Q: The target is the Complex 1 LYR protein from Candida: MPFSRTFATKSTIKNALSLEEFLFRSRAISIYRELCREIYKTHERQDLMRFLRDEFKVNSKQSDLQYRKYLLSQALNTINQMTASLGITIKKNL

The starting binder is a nanobody: QVQLQESGGGLVQAGGSLRLSCAVSGITVSDANMYWYRQAPGKQRELVAIISITGRTWYADSAKGRFTISRDNTKNTVYLQMDNLKPEDTAVYYCNALYGPDSYWGQGTQVTVSS

Predicted starting complex, target first:
């Protein structure tokens, strides 16, 4: 069924948010995988992996994309502080 | 203006307990990753505990099983409950907030554990 101009605008907005969310999710998954690979190589992997997994899990349940971006940035900075305190070097191509 | 004010330090005998408080103004604590650090004289500052924005916690090995970080969003305050204190826990304890790109520090509170 054809829809009004307003419906087309809503559909376009949905697609834009869906695309931006898809790109963010793809980036977040890539970052997660890279961090897991680097953390697994360390003797502190149990605690770091637990923290990383939990932070990304909570992030994935959020609906507001800007908040998800903020949470990701804060998690990465915290992981940097944790690894610095533990004397661990992790590759950070993020 | 963001301010962090630590309190609750003091002198305690080994095996005792203290609860540190970090009262925060200028930001909402649930929007920041919150940290406790400590620094003994002549030593490097070390990370003790973390509570993230999402409520996830982490502890340094020296603190595990003895220290508990918590957050009270209604009082905009972060706590460090320290149990079974040891002389090696003697240090100035600092509250730290990471809010966006900015890091904020309190003035510190002295904890002294006597044997």
């Amino acid at each position: 069924m054809p829809f009004s101009r307003t419906f087309a605008t809503k559909s376009t907005i949905k697609n834009a948010l869906s695309l931006e969310e898809f790109l963010f999710r793809s980036r977040a998954i890539s970052i997660y995988r890279e961090l897991c690979r680097e953390i697994y190589k360390t003797h502190e992997r149990q605690d770091l992996m637990r923290f990383l997994r939990d932070e990304f899990k909570v992030n994935s349940k959020q609906s507001d994309l800007q908040y998800r971006k903020y949470l990701l940035s804060q998690a990465l900075n915290t992981i940097n502080q944790m690894t610095a305190s533990l004397g661990i070097t992790i590759k950070k191509n993020l | 203006q963001v301010q962090l004010q630590e309190s609750g330090g003091g002198l305690v005998q080994a095996g005792g307990s203290l609860r540190l408080s970090c009262a925060v103004s200028g930001i909402t604590v649930s929007d920041a990753n919150m940290y406790w650090y400590r620094q003994a004289p002549g030593k490097q500052r070390e990370l003790v505990a973390i509570i993230s924005i999402t409520g996830r916690t982490w502890y340094a090995d020296s603190a595990k099983g003895r220290f508990t970080i918590s957050r009270d969003n209604t009082k905009n305050t972060v706590y460090l409950q320290m149990d079974n204190l040891k002389p090696e826990d003697t240090a100035v304890y600092y509250c730290n907030a990471l809010y966006g790109p900015d890091s904020y520090w309190g003035q510190g509170t002295q904890v002294t554990v006597s044997s």

How does it sit?

A: It lies across the target's helices. Numbering each chain sequentially, CDR2 covers target Phe51, Glu55 and Leu71, while CDR1 and CDR3 meet the stretch from Tyr70 to Gln81. The framework joins in, with binder Lys64 forming a salt bridge to target Asp47. All structures and binding effects here come from computation, not experiment.

Q: Each step mutates the best nanobody so far, the reference. What does Y99F do in CDR3, where Tyr99 only grazes target Tyr70 and Gln74?

A: Predicted affinity is essentially unchanged, so the reference stays. Phenylalanine brushes the same residues, suggesting that the hydroxyl contributes little.

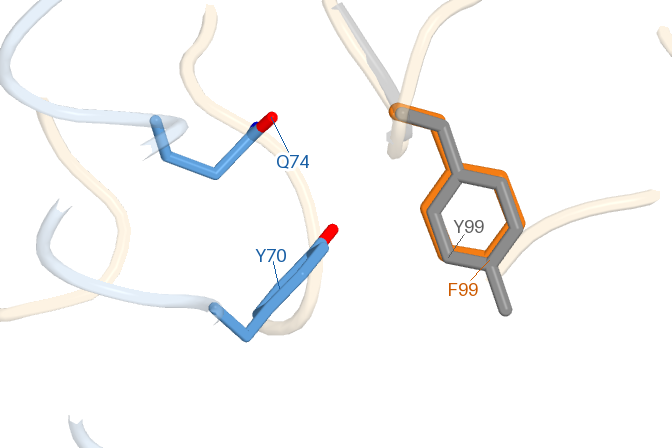
Y99F beside target Tyr70 and Gln74, with the old side chain gray, the new one orange and target residues blue. In every panel, a dashed line is a polar contact in that particular model; the text goes by what most predictions agree on, which may be fewer bonds.

Q: And N96E? Asn96, also in CDR3, has only marginal contact with target Gln81.

A: It scores level with the reference and is not kept. Glutamate hardly reaches Gln81 either, so its charge probably has little to act on.

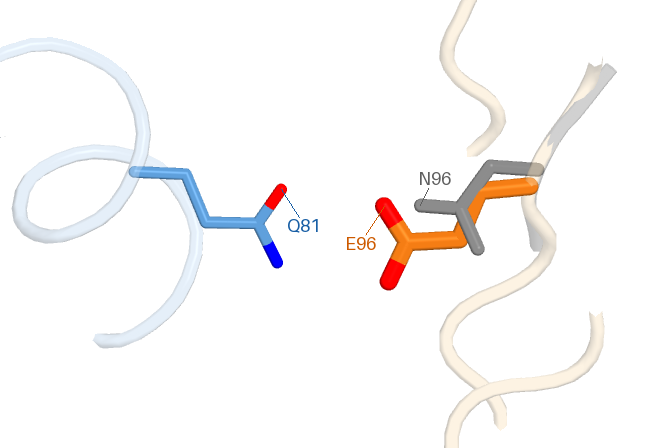
N96E near target Gln81.

Q: Next come N33L and G100Y together. In CDR1, Asn33 hydrogen-bonds to target Thr78 and the Gln74 backbone; in CDR3, the Gly100 backbone bonds to target Tyr70.

A: The pair is far less likely to bind, by the model, and is dropped. No reliable pose emerges. Leucine cannot make asparagine's side-chain hydrogen bonds, and tyrosine may crowd the loop, but either mutation could be responsible.

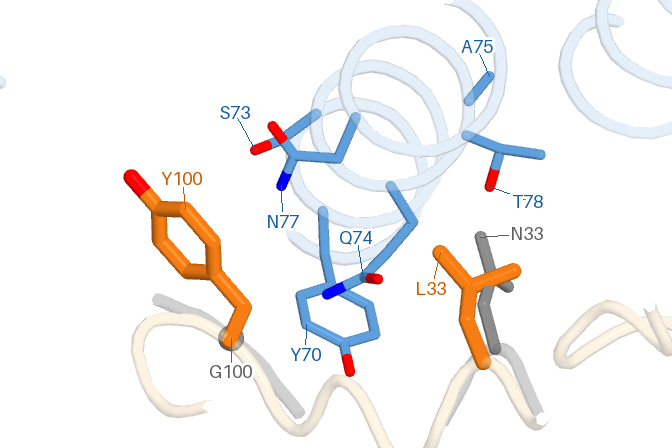
N33L and G100Y with target Tyr70, Gln74, Asn77 and Thr78.

Q: What about S52E? Ser52 in CDR2 rests against target Phe51 and hydrogen-bonds to Glu55.

A: Predicted affinity decreases sharply, and the reference stands. The model cannot place this variant with confidence. Plausibly, glutamate is too long for the spot and brings a negative charge next to the target's Glu55.

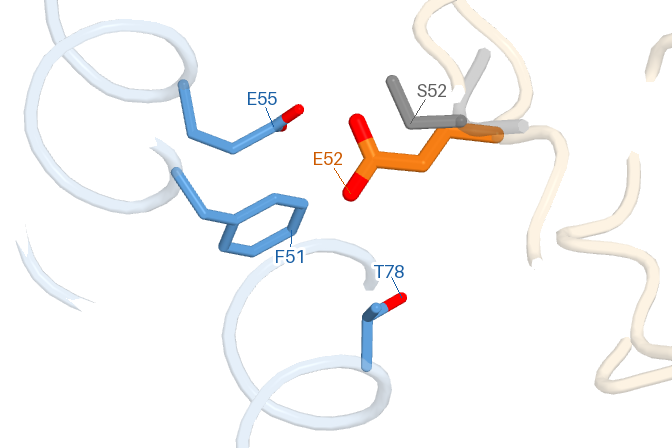
S52E with target Phe51, Glu55 and Thr78.

Q: Now I53V with Y99W. Ile53 in CDR2 lies against target Tyr70, Leu71 and Gln74, while Tyr99 skims Tyr70 and Gln74.

A: Together they score about the same as the reference, and neither is retained. The shorter valine loses Tyr70 but holds Leu71 and Gln74, which may be enough. Tryptophan remains peripheral despite its size.

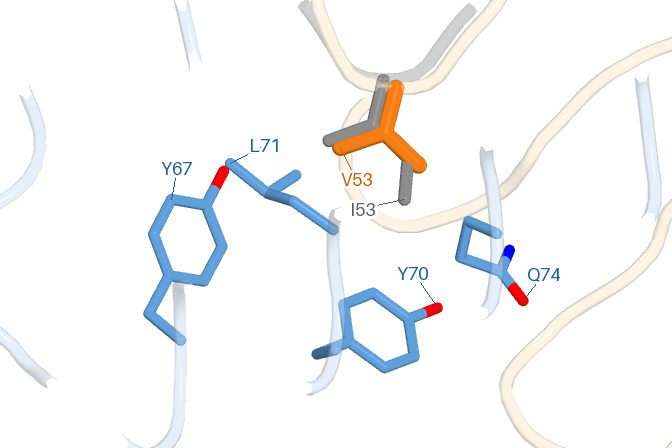
I53V with target Tyr67, Tyr70, Leu71 and Gln74.

Q: How do D31L and S52T fare together? Asp31 in CDR1 bonds to target Tyr70 through its backbone, and Ser52 meets target Phe51 and Glu55.

A: Predicted affinity increases, making this the new reference. Leu31 preserves the backbone bond. Thr52 keeps the Phe51 contact and the Glu55 hydrogen bond, and now packs against Glu55 too. Binder Asn96 also gains a hydrogen bond to target Gln81. Threonine's extra methyl may improve the fit without sacrificing the hydroxyl, though neither mutation can be credited alone.

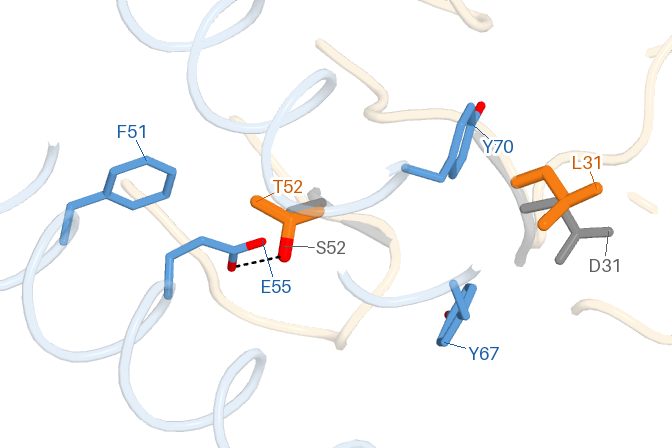
S52T and D31L with target Phe51, Glu55, Tyr67 and Tyr70.

Q: Thr54 in CDR2 hydrogen-bonds to target Glu55 and packs against Val58 and Leu71. What happens with T54V?

A: It scores below the reference, so threonine stays. Valine keeps the hydrophobic contacts but has no hydroxyl for Glu55, and binder Asn96 loses its bond to target Gln81. The likely cost is giving up Glu55 with nothing in return.

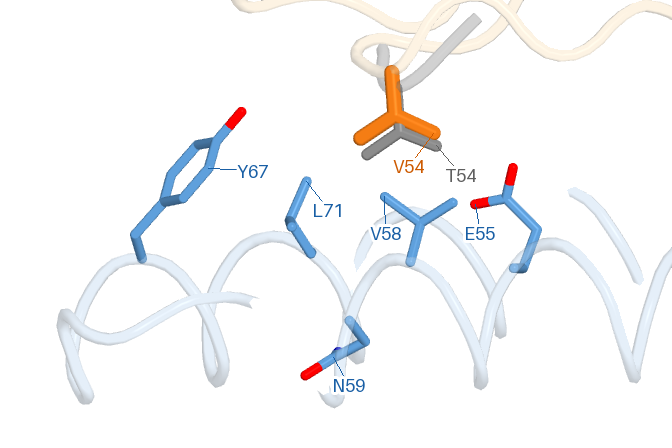
T54V with target Glu55, Val58 and Leu71.

Q: And N33D, where Asn33 currently hydrogen-bonds to target Thr78?

A: This variant is more likely to bind, by the model, and becomes the reference. Aspartate keeps the bond, and its carboxylate may be a better acceptor for the Thr78 hydroxyl. The surroundings shift as well: binder Leu98 gains packing on target Thr78 and Gln81, while binder Ile50 leaves Thr78 and Gly100 loses its bond to Tyr70. The benefit could also come from that resettling.

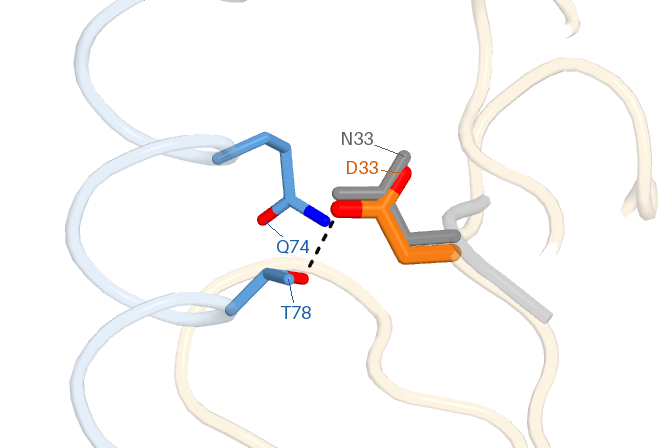
N33D with target Gln74 and Thr78.

Q: The next step combines Y35D and L98A. Tyr35 in CDR1 hydrogen-bonds to target Thr78 and leans on Gln81. Leu98 in CDR3 covers target Asn77, Thr78 and Gln81, with a backbone bond to Gln74.

A: There is a large decrease in predicted affinity, and both are discarded. Asp35 bonds to Gln81 instead of Thr78, and Ala98 retains only the backbone bond. Binder Ile50 regains Thr78, but Tyr37 loses target Ser85 and Trp58 loses target Phe51. Shrinking both side chains probably leaves this helix poorly covered, though their shares cannot be separated.

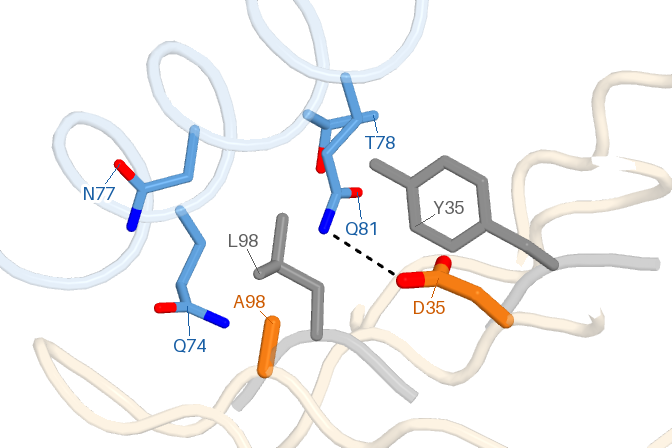
L98A and Y35D with target Gln74, Asn77, Thr78 and Gln81.

Q: What does I53L do, given Ile53's packing against target Tyr70, Leu71 and Gln74?

A: The model finds it about as likely to bind, so isoleucine remains. Leucine reaches the same residues, although binder Tyr35 loses its hydrogen bond to target Thr78. The site seems to accept differently branched aliphatic side chains.

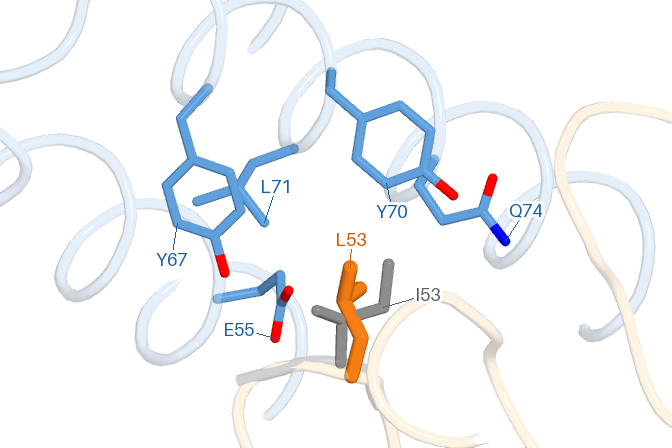
I53L with target Tyr70, Leu71 and Gln74.

Q: And Y99A, removing the ring that brushes target Tyr70 and Gln74?

A: Predicted affinity holds steady, and the reference is unchanged. Alanine has just a faint contact with Gln74, so the ring itself appears dispensable.

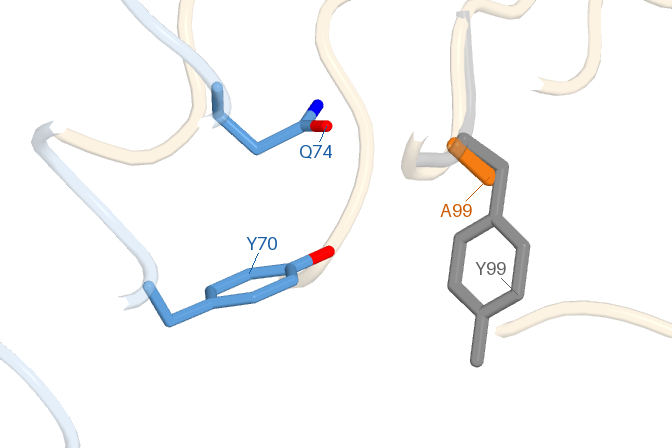
Y99A near target Tyr70 and Gln74.

Q: Arg56 in CDR2 lies along target Asp54, Glu55 and Val58. What comes of R56N?

A: It scores above the reference and replaces it. Asn56 hydrogen-bonds to target Arg50, Glu55 and the Phe51 backbone, and packs against Phe51. The backbone of binder Thr57 also gains a bond to Arg50. Arginine looks a natural partner for those acidic residues, yet it formed no salt bridge with them. A short amide, able both to donate and to accept hydrogen bonds, seems to fit better and may let target Arg50 approach without repulsion.

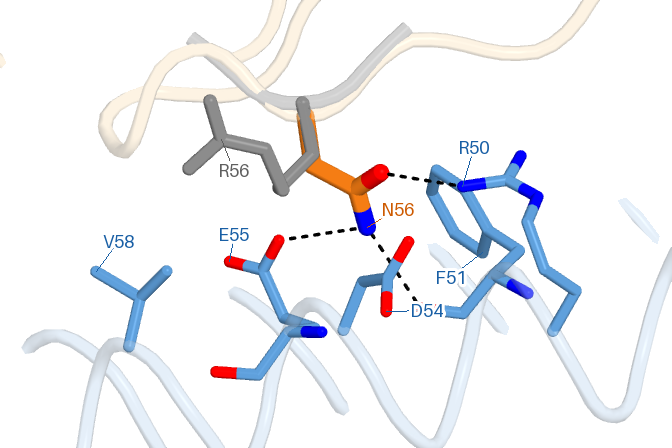
R56N with target Arg50, Phe51, Asp54, Glu55 and Val58.

Q: What about Y99R, again at the tyrosine that skims target Tyr70 and Gln74?

A: It scores on a par with the reference and is not adopted. Arginine is just as loosely engaged, which suggests that neither charge nor size matters much here.

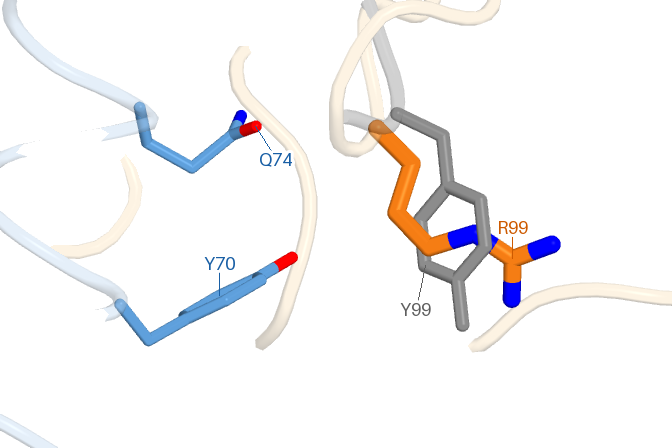
Y99R near target Tyr70 and Gln74.

Q: The Gly100 backbone now hydrogen-bonds to target Gln74 and Asn77. How does G100R fare?

A: By the model, it is much less likely to bind, so glycine stays. Arginine packs against and hydrogen-bonds to target Ser73 and Asn77, and binder Ile50 picks up Thr78. But the backbone bonds go, as do the links from binder Tyr37 to Ser85 and from Asn96 to Gln81. Glycine probably lets the loop lie close to the helix, and new side-chain contacts do not make up for disturbing it.

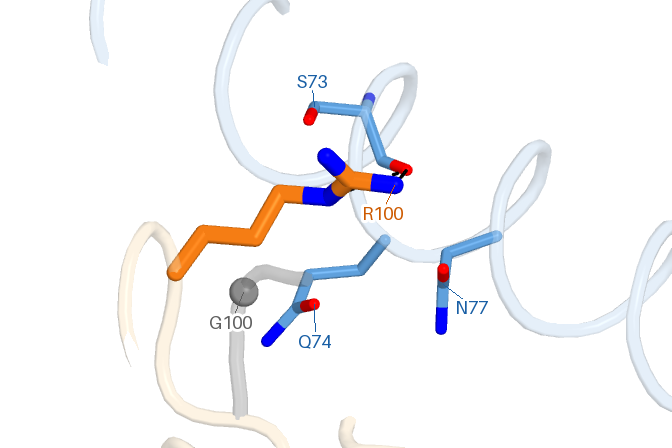
G100R with target Ser73, Gln74 and Asn77.

Q: Now Y35E with G100Y. Tyr35 hydrogen-bonds to target Thr78 and packs on it and Gln81, while Gly100 holds Gln74 and Asn77 through its backbone.

A: The combination scores far below the reference and is set aside. With no dependable pose, new contacts cannot be read. Losing the ring at 35, adding bulk at 100, or both could be the cause.

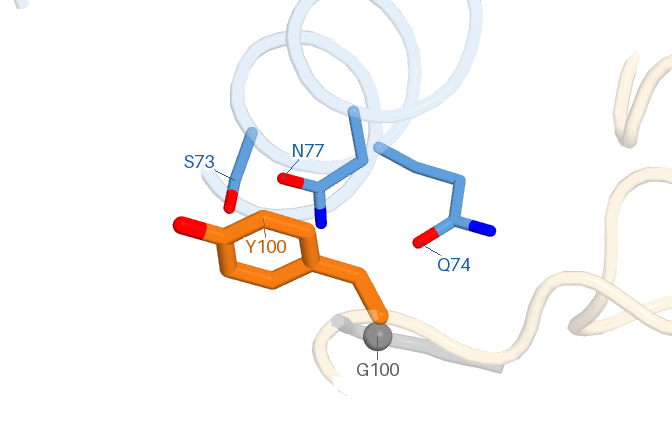
G100Y, with the variant laid onto the earlier design's pose, beside target Ser73, Gln74 and Asn77.

Q: And Y35E alone, replacing that same tyrosine against target Thr78 and Gln81?

A: Predicted affinity decreases steeply, again without a trustworthy pose, and Tyr35 stays. This mutation is damaging enough by itself, so the previous step says little about G100Y. An acidic side chain probably cannot replace the ring's broad packing surface, which also fits the Y35D result.

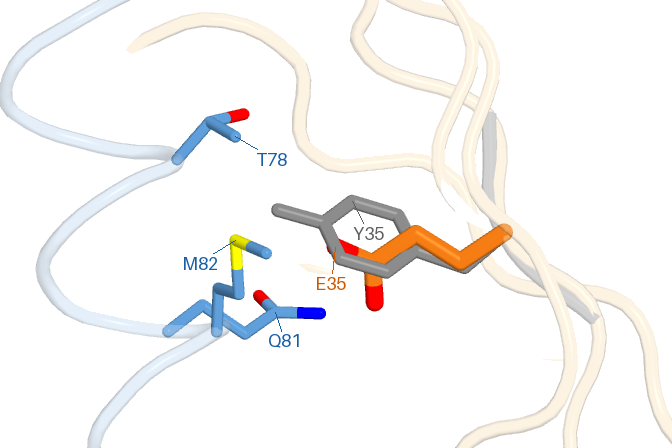
Y35E, with the variant laid onto the earlier design's pose, beside target Thr78, Gln81 and Met82.

Q: Leu31 now packs against target Tyr70 as well as bonding to it through the backbone. What does L31Q do?

A: Predicted affinity barely moves, and leucine remains. Glutamine loses the packing but keeps the backbone bond, so a hydrophobic side chain seems optional here.

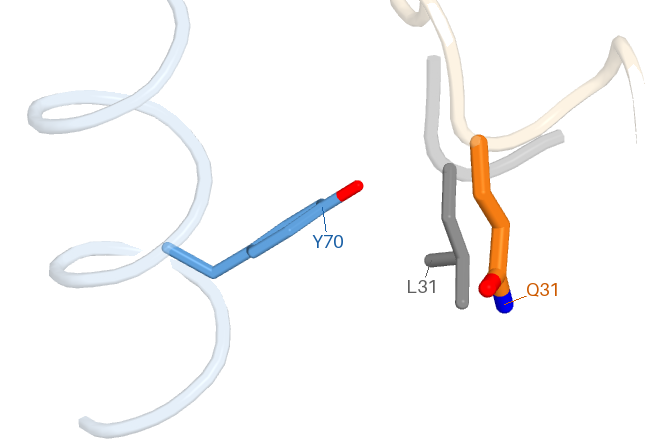
L31Q beside target Tyr70.

Q: What about T54W, at the threonine that bonds to target Glu55 and touches Val58 and Leu71?

A: It is far less likely to bind, by the model, and is not carried forward. Tryptophan keeps Val58 and Leu71 and reaches target Gln62 and Tyr67, but the Glu55 bond disappears and binder Ile53 loses Leu71. The bulky ring probably displaces its neighbor.

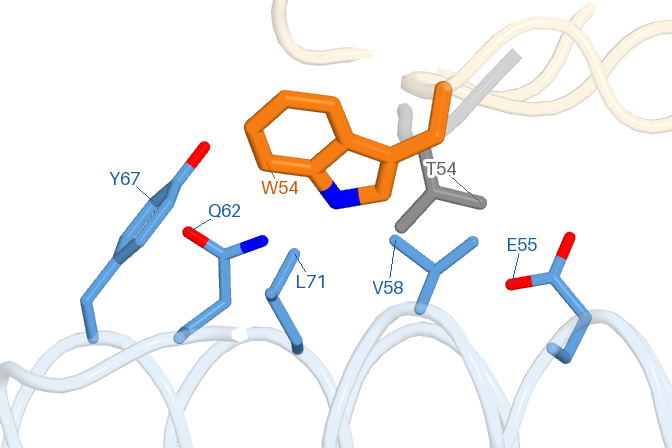
T54W with target Glu55, Val58, Gln62, Tyr67 and Leu71.

Q: And T54I, replacing the same threonine by target Glu55, Val58 and Leu71?

A: It scores about even with the reference, which stands. Isoleucine cannot hydrogen-bond to Glu55 but packs against it, as well as against Val58 and Leu71. That may offset the missing bond, whereas valine and tryptophan lost Glu55 altogether. The valine comparison is loose, since it used an earlier reference.

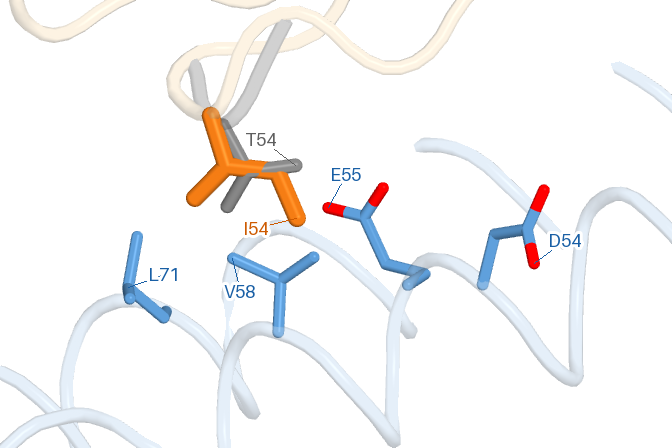
T54I with target Asp54, Glu55, Val58 and Leu71.

Q: Which design is best overall?

A: The one carrying D31L, N33D, S52T and R56N. It has a confidently modelled interface and is far more likely to bind than the starting design, by the model. Its sequence is: QVQLQESGGGLVQAGGSLRLSCAVSGITVSLADMYWYRQAPGKQRELVAIITITGNTWYADSAKGRFTISRDNTKNTVYLQMDNLKPEDTAVYYCNALYGPDSYWGQGTQVTVSS

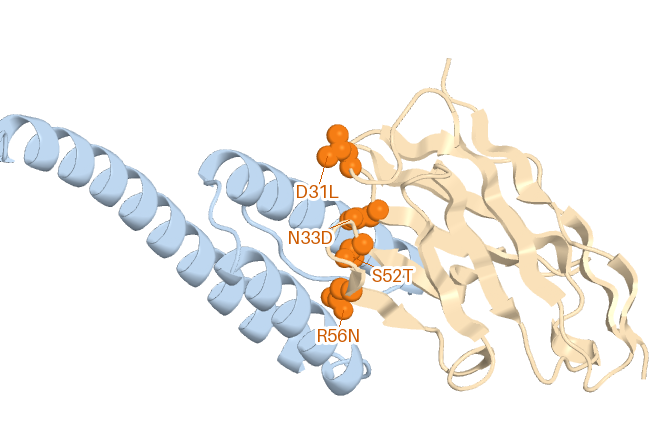
The whole final complex, with the target pale blue, the binder pale orange and side chains that differ from the start as orange spheres.

Q: What does this target want from a binder?

A: Around target Arg50, Phe51 and Glu55, the predictions favor compact polar side chains in CDR2: threonine at 52, asparagine at 56 and threonine at 54, where isoleucine does about as well. Binder position 53 accepts a modest aliphatic side chain against target Leu71 and Gln74.

Along the helix from target Gln74 to Gln81, they favor aspartate at binder position 33 and tyrosine at 35, both facing Thr78, with glycine at 100 for backbone bonding. Leu98 covers this stretch too, though it was never changed alone. Binder Tyr37, Leu47, Ile50 and Trp58 extend the interface over target Gln81 to Leu86, and Lys64 pairs with target Asp47, but none was varied.

Binder position 99 tolerates widely different side chains, and 31 takes glutamine as readily as leucine. The predictions argue against acidic residues at 35, glutamate at 52, valine or tryptophan at 54, and bulk at 100, where added contacts can cost the close fit that seems to hold the interface together.